Mutating a minibinder against a DUF4142 protein

The target is a DUF4142 domain-containing protein from Actinoplanes utahensis, possibly just one domain of it.

Target sequence: MLPGVPALAEPSDQDIDYLRAVTQMHLAEIEQARVGWYRATDPDIKELAGKLVTSHIRLNAAVGQQARRLRIQMPSEPTPEQQALIRQYESVPAEQFDQLFVTTQLAAHKQTRKLTDRQLRKGDDEDILDVAMLSVRHIKSHQKALEEVAE

Starting binder: QKSSESSKEFEEFMKFFAEMLKDVSPSSDDDDDFTKDLFKFFAEMFEEFRGKFTPEQAKEFKELLKQ

Computed backbone of the complex, before any changes:
């Protein structure tokens, strides 16, 4: 950080790792929720899946703005493990889909929550911290909604 | 060629698209990236379902994307 210049937040390794990891989580969630919208049989789960699509598109756009500002190269697709879950969603019998979707979405949101909480504790860049604060509000709302449809 | 099933799927697709459009703010630079990504999502989803839509339904959606 150079003295006398307005703080240009130079990204730490933590900042960079967060942006890269969380974009993959959002990309995965968008595709997973698309399948949920198409395949879910419970209308409440189907409606929630649509909201997950919109929410994670919005969050990933915010993450992408920071990556472009800082000229960080970003993954363009989910991890192999995240892609494997998409294929599982596409292949399981219809009567198993709703329980699988809710269970695995709760697990995925717990992982994203953990990653985001780590960024809030250890991140340096103020704009990325703002994205993480926005993200945690969406993640908490999703977790509550997922717990409600699981009942 | 196409069944009444394709009309139902197109109607569900358009309802989904319309519901998501309610989240689009009318004019904000902060929302431009969200809006572009949302339209890209629906364009890609349309391509996935292309074989299930009639040519008239496909034209209807493509005209809507131009707005």
């Amino acid at each position: 950080m150079l003295p006398g210049v307005p703080a240009l937040a130079e990204p730490s390794d933590q900042d960079i790792d967060y942006l890269r990891a969380v974009t993959q989580m959002h990309l995965a969630e968008i595709e997973q929720a698309r399948v949920g919208w198409y395949r879910a049989t419970d209308p409440d789960i189907k409606e929630l899946a649509g909201k997950l699509v919109t929410s994670h598109i919005r969050l990933n756009a915010a993450v992408g703005q920071q990556a472009r500002r800082l000229r960080i190269q970003m993954p363009s697709e989910p991890t192999p493990e995240q892609q494997a879950l998409i294929r599982q969603y596409e292949s399981v019998p219809a009567e198993q889909f709703d329980q699988l979707f809710v269970t695995t979405q709760l697990a995925a949101h717990k992982q994203t929550r953990k990653l985001t909480d780590r960024q809030l504790r250890k991140g340096d860049d103020e704009d990325i911290l703002d994205v993480a604060m926005l993200s945690v509000r969406h993640i908490k709302s999703h977790q509550k909604a997922l717990e409600e449809v699981a009942e | 060629q196409k069944s009444s099933e394709s009309s139902k799927e197109f109607e569900e697709f358009m309802k989904f698209f319309a519901e998501m459009l309610k989240d689009v703010s009318p004019s904000s630079d902060d929302d431009d990236d969200f809006t572009k990504d949302l339209f890209k999502f629906f364009a890609e989803m349309f391509e996935e379902f292309r074989g299930k839509f009639t040519p008239e339904q496909a034209k209807e959606f493509k005209e809507l994307l131009k707005q």

All structures and binding effects here were computed from models of the complex, not measured.

Step 1. The binder took leucine in place of Glu9 and methionine in place of Phe13, where the old residues only grazed the target's Tyr38 and Trp37, respectively. With these introduced, the predicted complex was tighter, and the variant became the current lead. Leu9 packed against Tyr38, while Met13 stayed marginal. A hydrophobic side chain probably suited that ring better than a carboxylate, though neither mutation was tested alone.

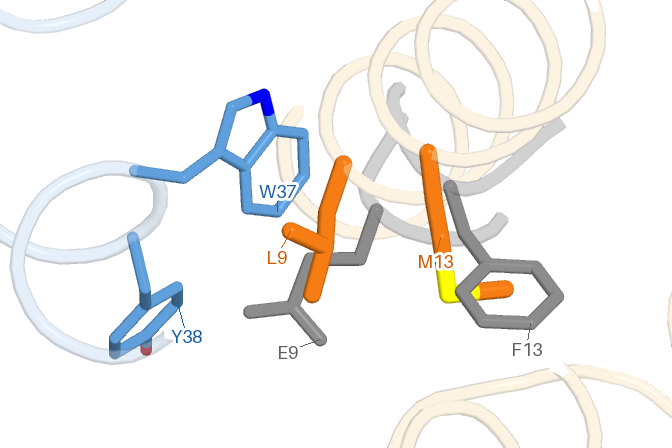
Leu9 and Met13 by the target's Trp37 and Tyr38, with old side chains gray, new ones orange and target residues blue. Each close-up shows one of several predicted models, with close polar atoms joined by dashes; the text goes by what most predictions agree on, which may be fewer bonds.

Step 2. Tryptophan went in place of Phe16, which lay against the target's Trp37, Gly50 and Val53, and isoleucine in place of Phe49, which rested on its Tyr38. The resulting complex was predicted to be looser than the current lead's. Trp16 kept those neighbors and hydrogen-bonded to the Gly50 backbone, but Ile49 made no lasting contact. Losing the ring at 49 may have contributed.

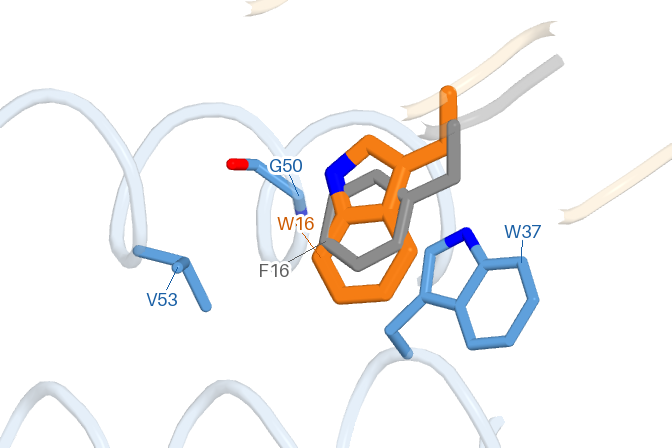
Tryptophan in place of Phe16, with the target's Trp37, Gly50 and Val53.

Step 3. The binder received tyrosine in place of Phe16, alanine in place of Met20, glutamate in place of Leu38 and valine in place of Phe41. On the target, Phe16 had covered the Trp37 patch, Met20 met Val53, Leu38 brushed Ile57, and Phe41 contacted Ile30, Arg34, Val53 and Ile57. The variant's predicted grip was far looser, and it could not be placed reliably. Shrinking two hydrophobic residues and adding a charge nearby plausibly undermined the interface.

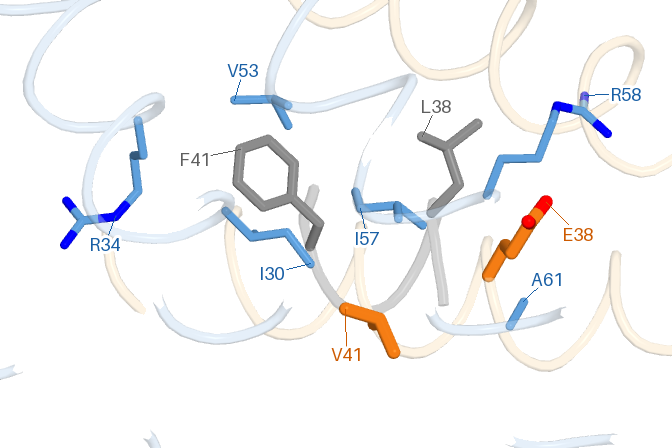
Val41 and Glu38, overlaid on the earlier pose, near the target's Ile30, Arg34, Val53 and Ile57.

Step 4. Serine went in place of Leu9, which packed on the target's Tyr38, and tyrosine in place of Phe41, which sat among its Ile30, Arg34, Val53 and Ile57. Afterward, predicted affinity was much lower. Ser9 lost contact, Tyr41 hydrogen-bonded to Arg34 but left Val53, and the binder's Phe16 shifted off Gly50. The new hydrogen bond apparently could not repay the disturbed packing.

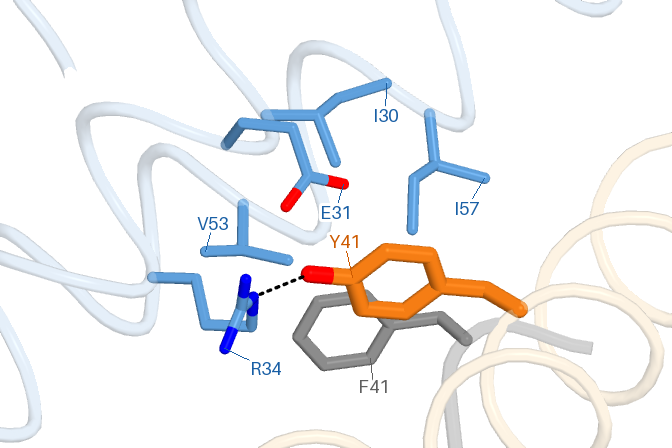
Tyrosine in place of Phe41, with the target's Ile30, Arg34, Val53 and Ile57.

Step 5. Next came glutamine in place of Glu12, asparagine in place of Met13, leucine in place of Phe16 and arginine in place of Met45. All the old residues touched the target's Trp37, Met13 only lightly, and Met45 also met its Arg34. Binding was predicted to be far poorer, with no dependable binding arrangement. The tryptophan probably lost hydrophobic cover, and Arg45 may have been repelled by Arg34.

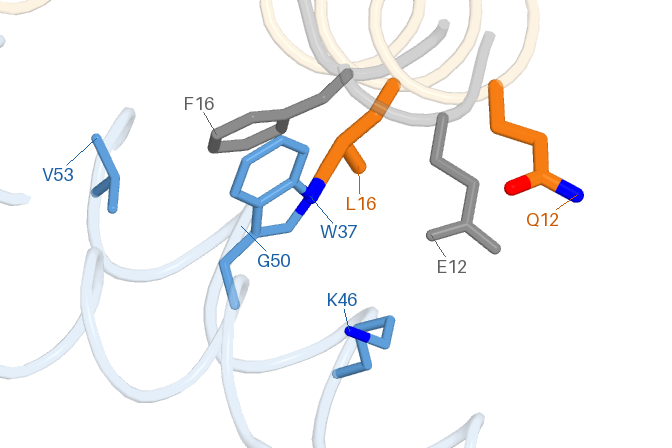
Leu16 and Gln12, with the target's Trp37, Lys46, Gly50 and Val53.

Step 6. This variant had phenylalanine in place of Leu9, glutamine in place of Met20, alanine in place of Asp30 and valine in place of Phe34. On the target, Leu9 had met Tyr38, Met20 met Val53, Asp30 skimmed Gln65, and Phe34 lay across Thr54, Ile57 and Arg58. The modelled complex was far weaker, and its geometry was uncertain. Valine was probably too short to replace the ring at 34, though the blame could not be isolated.

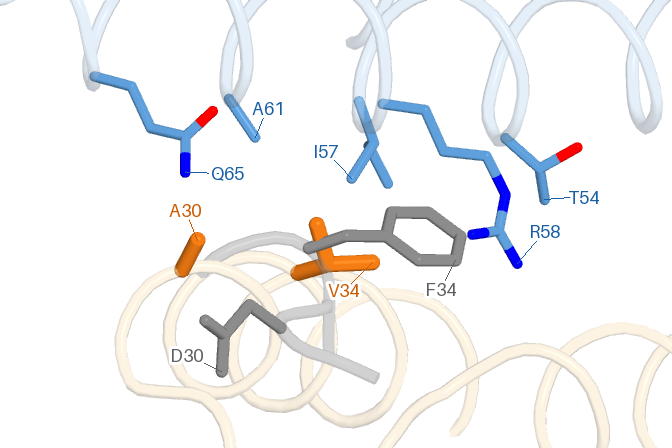
Val34 and Ala30, with the target's Thr54, Ile57, Arg58 and Gln65.

Step 7. The mutations were asparagine in place of Gln1, glutamine in place of Met20, methionine in place of Leu21 and leucine in place of Met45. Gln1 and Leu21 had no regular contacts, Met20 met the target's Val53, and Met45 packed on its Arg34 and Trp37. The complex was predicted to be tighter than before, making this the current lead. Gln20 packed against Thr54 and hydrogen-bonded to it, Leu45 kept the methionine's partners, and positions 1 and 21 stayed clear. Pairing an amide with the threonine may have helped, but the credit belongs to the set.

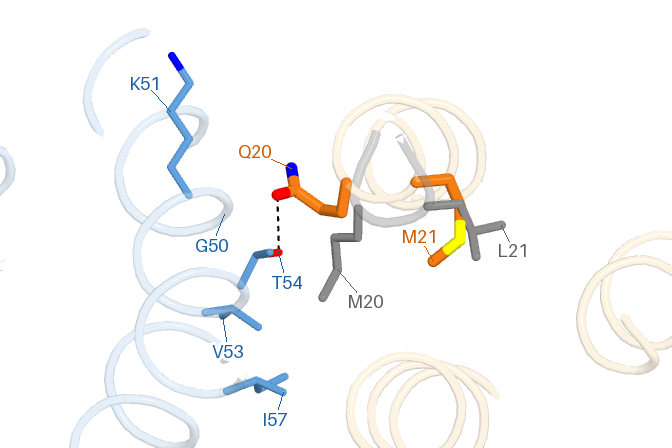
Gln20 and Met21, with the target's Gly50, Val53, Thr54 and Ile57.

Step 8. The binder took serine in place of Phe16, glutamate in place of Asp23, glutamine in place of Asp33 and valine in place of Phe49. The phenylalanines had covered the target's Trp37 patch and Tyr38. Asp23 met its Thr54 and Arg58, while Asp33 hydrogen-bonded to its Gln65 and formed a salt bridge with its Arg68. The modelled grip was much looser. Ser16 retained only Trp37, Val49 lost contact, and Gln33 lost both polar links. These losses likely outweighed Glu23's new salt bridge to Arg58.

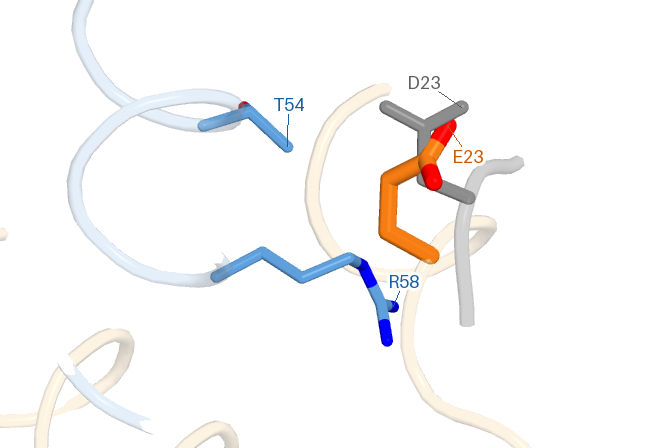
Glutamate in place of Asp23, with the target's Thr54 and Arg58.

Step 9. Alanine went in place of Ser27, in a binder loop, and serine in place of Glu44, on its second helix. Neither original consistently touched the target. Predicted affinity stayed about the same, so the current lead stood. Ser44 formed hydrogen bonds with the target's Arg34, which seemed to add little, perhaps because water competes for such bonds.

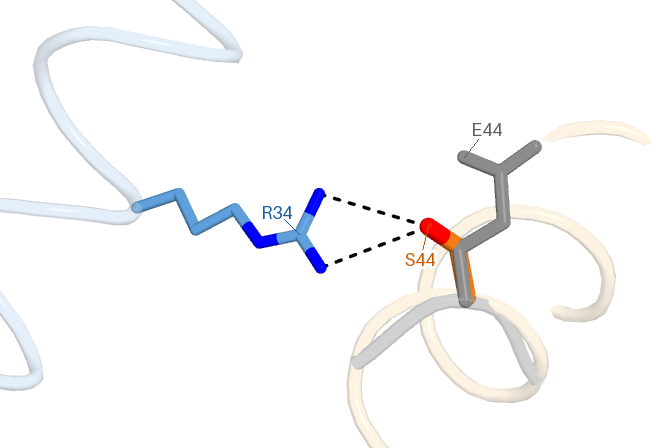
Serine in place of Glu44, beside the target's Arg34.

Step 10. Alanine in place of Ser27 returned, now with aspartate in place of Glu63 on the binder's third helix. Both originals lay outside the interface. Binding was expected to be comparable. Neither replacement engaged the target, which probably explained the indifference.

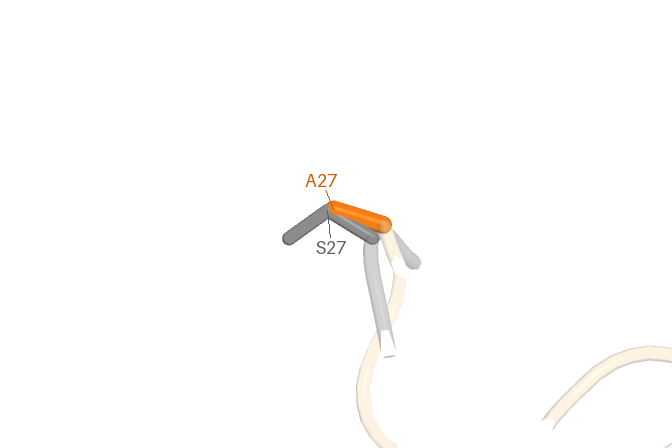
Alanine in place of Ser27, with no target residue near enough to draw.

Step 11. Aspartate went in place of Pro26, a loop residue without target contacts, and histidine in place of Phe49, which leaned on the target's Tyr38. The predicted complex was essentially no different in strength. Asp26 stayed clear and His49 still packed on Tyr38, suggesting that another flat ring could do this job.

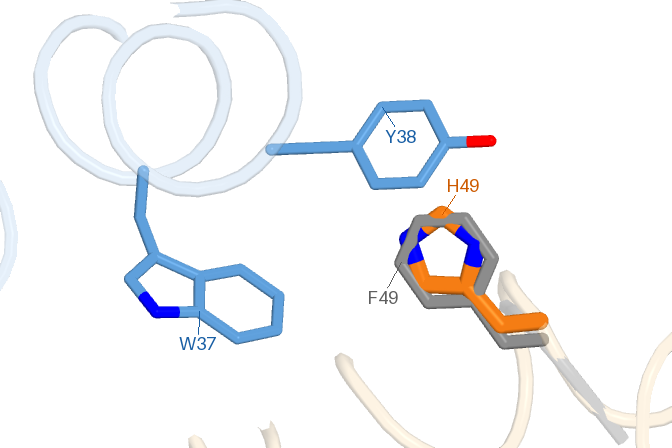
Histidine in place of Phe49, with the target's Trp37 and Tyr38.

Step 12. The variant carried methionine in place of Gln20, glutamate in place of Asp23, asparagine in place of Asp30 and histidine in place of Phe49. On the target, the originals had touched Thr54, Thr54 and Arg58, Gln65 (faintly), and Tyr38, respectively. Its complex was predicted to be about as tight as the current lead's. Met20 only brushed Thr54 and Ile57, while the others kept their contacts. The hydrogen bond from Gln20 therefore appeared dispensable, at least in this combination.

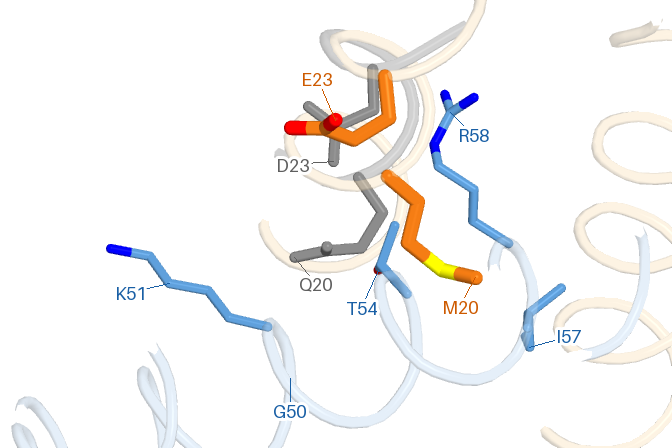
Met20 and Glu23, with the target's Thr54, Ile57 and Arg58.

Step 13. The binder received leucine in place of Phe16, tyrosine in place of Asp30, serine in place of Asp33 and glutamine in place of Glu48. Phe16 had spanned the target's Trp37, Gly50 and Val53, Asp30 grazed its Gln65, Asp33 linked to its Gln65 and Arg68, and Glu48 paired with its Arg34. The predicted grip was looser. Leu16 held only Trp37, and both salt bridges disappeared. New target contacts, Tyr30 with Ala62 and Gln48 with Tyr38, apparently did not compensate.

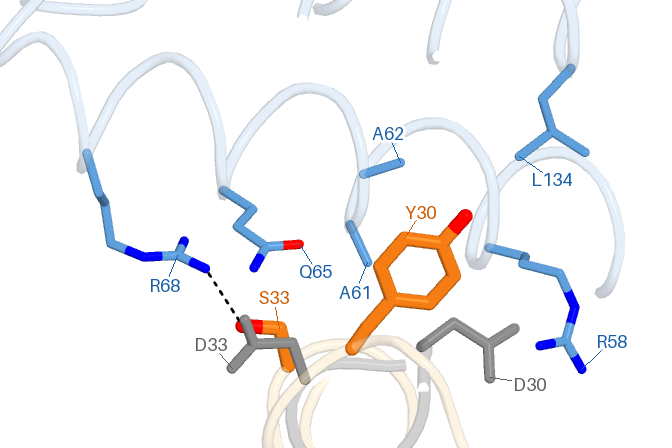
Tyr30 and Ser33, with the target's Ala61, Ala62, Gln65 and Arg68.

Step 14. This step put proline in place of Leu9, glutamate in place of Asp33, tryptophan in place of Phe41 and valine in place of Leu45. On the target, Leu9 had met Tyr38, Asp33 held Gln65 and Arg68, Phe41 occupied the Ile30 and Ile57 patch, and Leu45 met Arg34 and Trp37. Predicted affinity fell sharply, and no trustworthy placement emerged. Proline may have disrupted the first helix, and tryptophan may have been too bulky at 41.

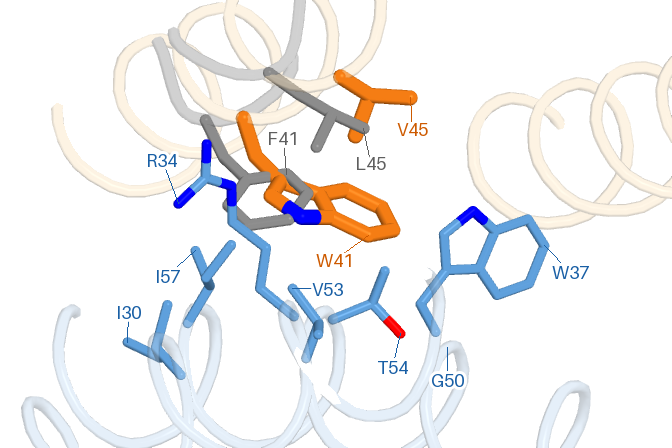
Trp41 and Val45, with the target's Ile30, Arg34, Trp37, Val53 and Ile57.

Step 15. Tyrosine went in place of Phe16, which packed on the target's Trp37, Gly50 and Val53, and leucine in place of Phe34, which packed on its Thr54, Ile57 and Arg58. Binding was expected to be far poorer. Tyr16 hydrogen-bonded to the Gly50 backbone but lost Val53, and Leu34 lost Thr54. The binder's Asp23 and Asp33 also lost hydrogen bonds and its Phe41 left Ile30, suggesting that the whole interface had shifted.

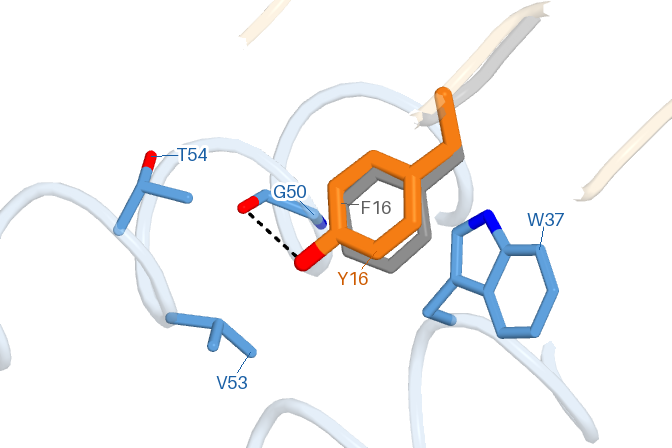
Tyrosine in place of Phe16, with the target's Trp37, Gly50, Val53 and Thr54.

Step 16. Lysine went in place of Glu48, which formed a salt bridge with the target's Arg34, and tyrosine in place of Phe49, which packed on its Tyr38. The modelled complex was about equally strong. Lys48 lay against Arg34 despite their like charges, while Tyr49 kept Tyr38 and hydrogen-bonded to Arg34. That bond, plus a new salt bridge from the binder's Glu12 to the target's Lys46, may have offset the charge reversal.

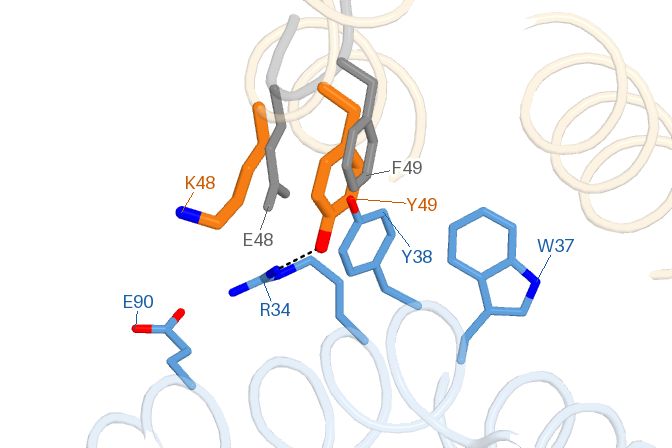
Tyr49 and Lys48, with the target's Arg34, Trp37, Tyr38 and Glu90.

The best design overall came from step 7, carrying Leu9 and Met13 from step 1 along with Asn1, Gln20, Met21 and Leu45. It was predicted to bind far better than the starting binder, with a confidently modelled interface.

Final binder: NKSSESSKLFEEMMKFFAEQMKDVSPSSDDDDDFTKDLFKFFAELFEEFRGKFTPEQAKEFKELLKQ

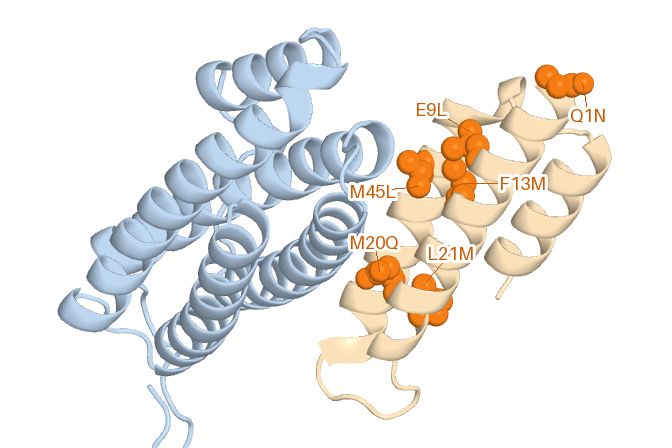
The final complex, with the target pale blue, the binder pale orange and side chains that differ from the start as orange spheres.

The predictions favored a binder with three phenylalanines against the target's helices: Phe16 on Trp37, Gly50 and Val53, Phe34 on Thr54, Ile57 and Arg58, and Phe41 on Ile30, Arg34, Val53 and Ile57. Every variant that replaced one was predicted to bind less well, although each also carried other mutations.

Around that core, the models favored leucine at binder positions 9 and 45, against the target's Tyr38 and Trp37 respectively, a flat ring at 49, and Asp33 facing the target's Gln65 and Arg68. There seemed to be more freedom at binder position 20 (glutamine or methionine), 23 (either acid), 48 and the loop positions 26 and 27. The predictions argued against shrinking or enlarging the core rings, or trading their packing for an extra hydrogen bond.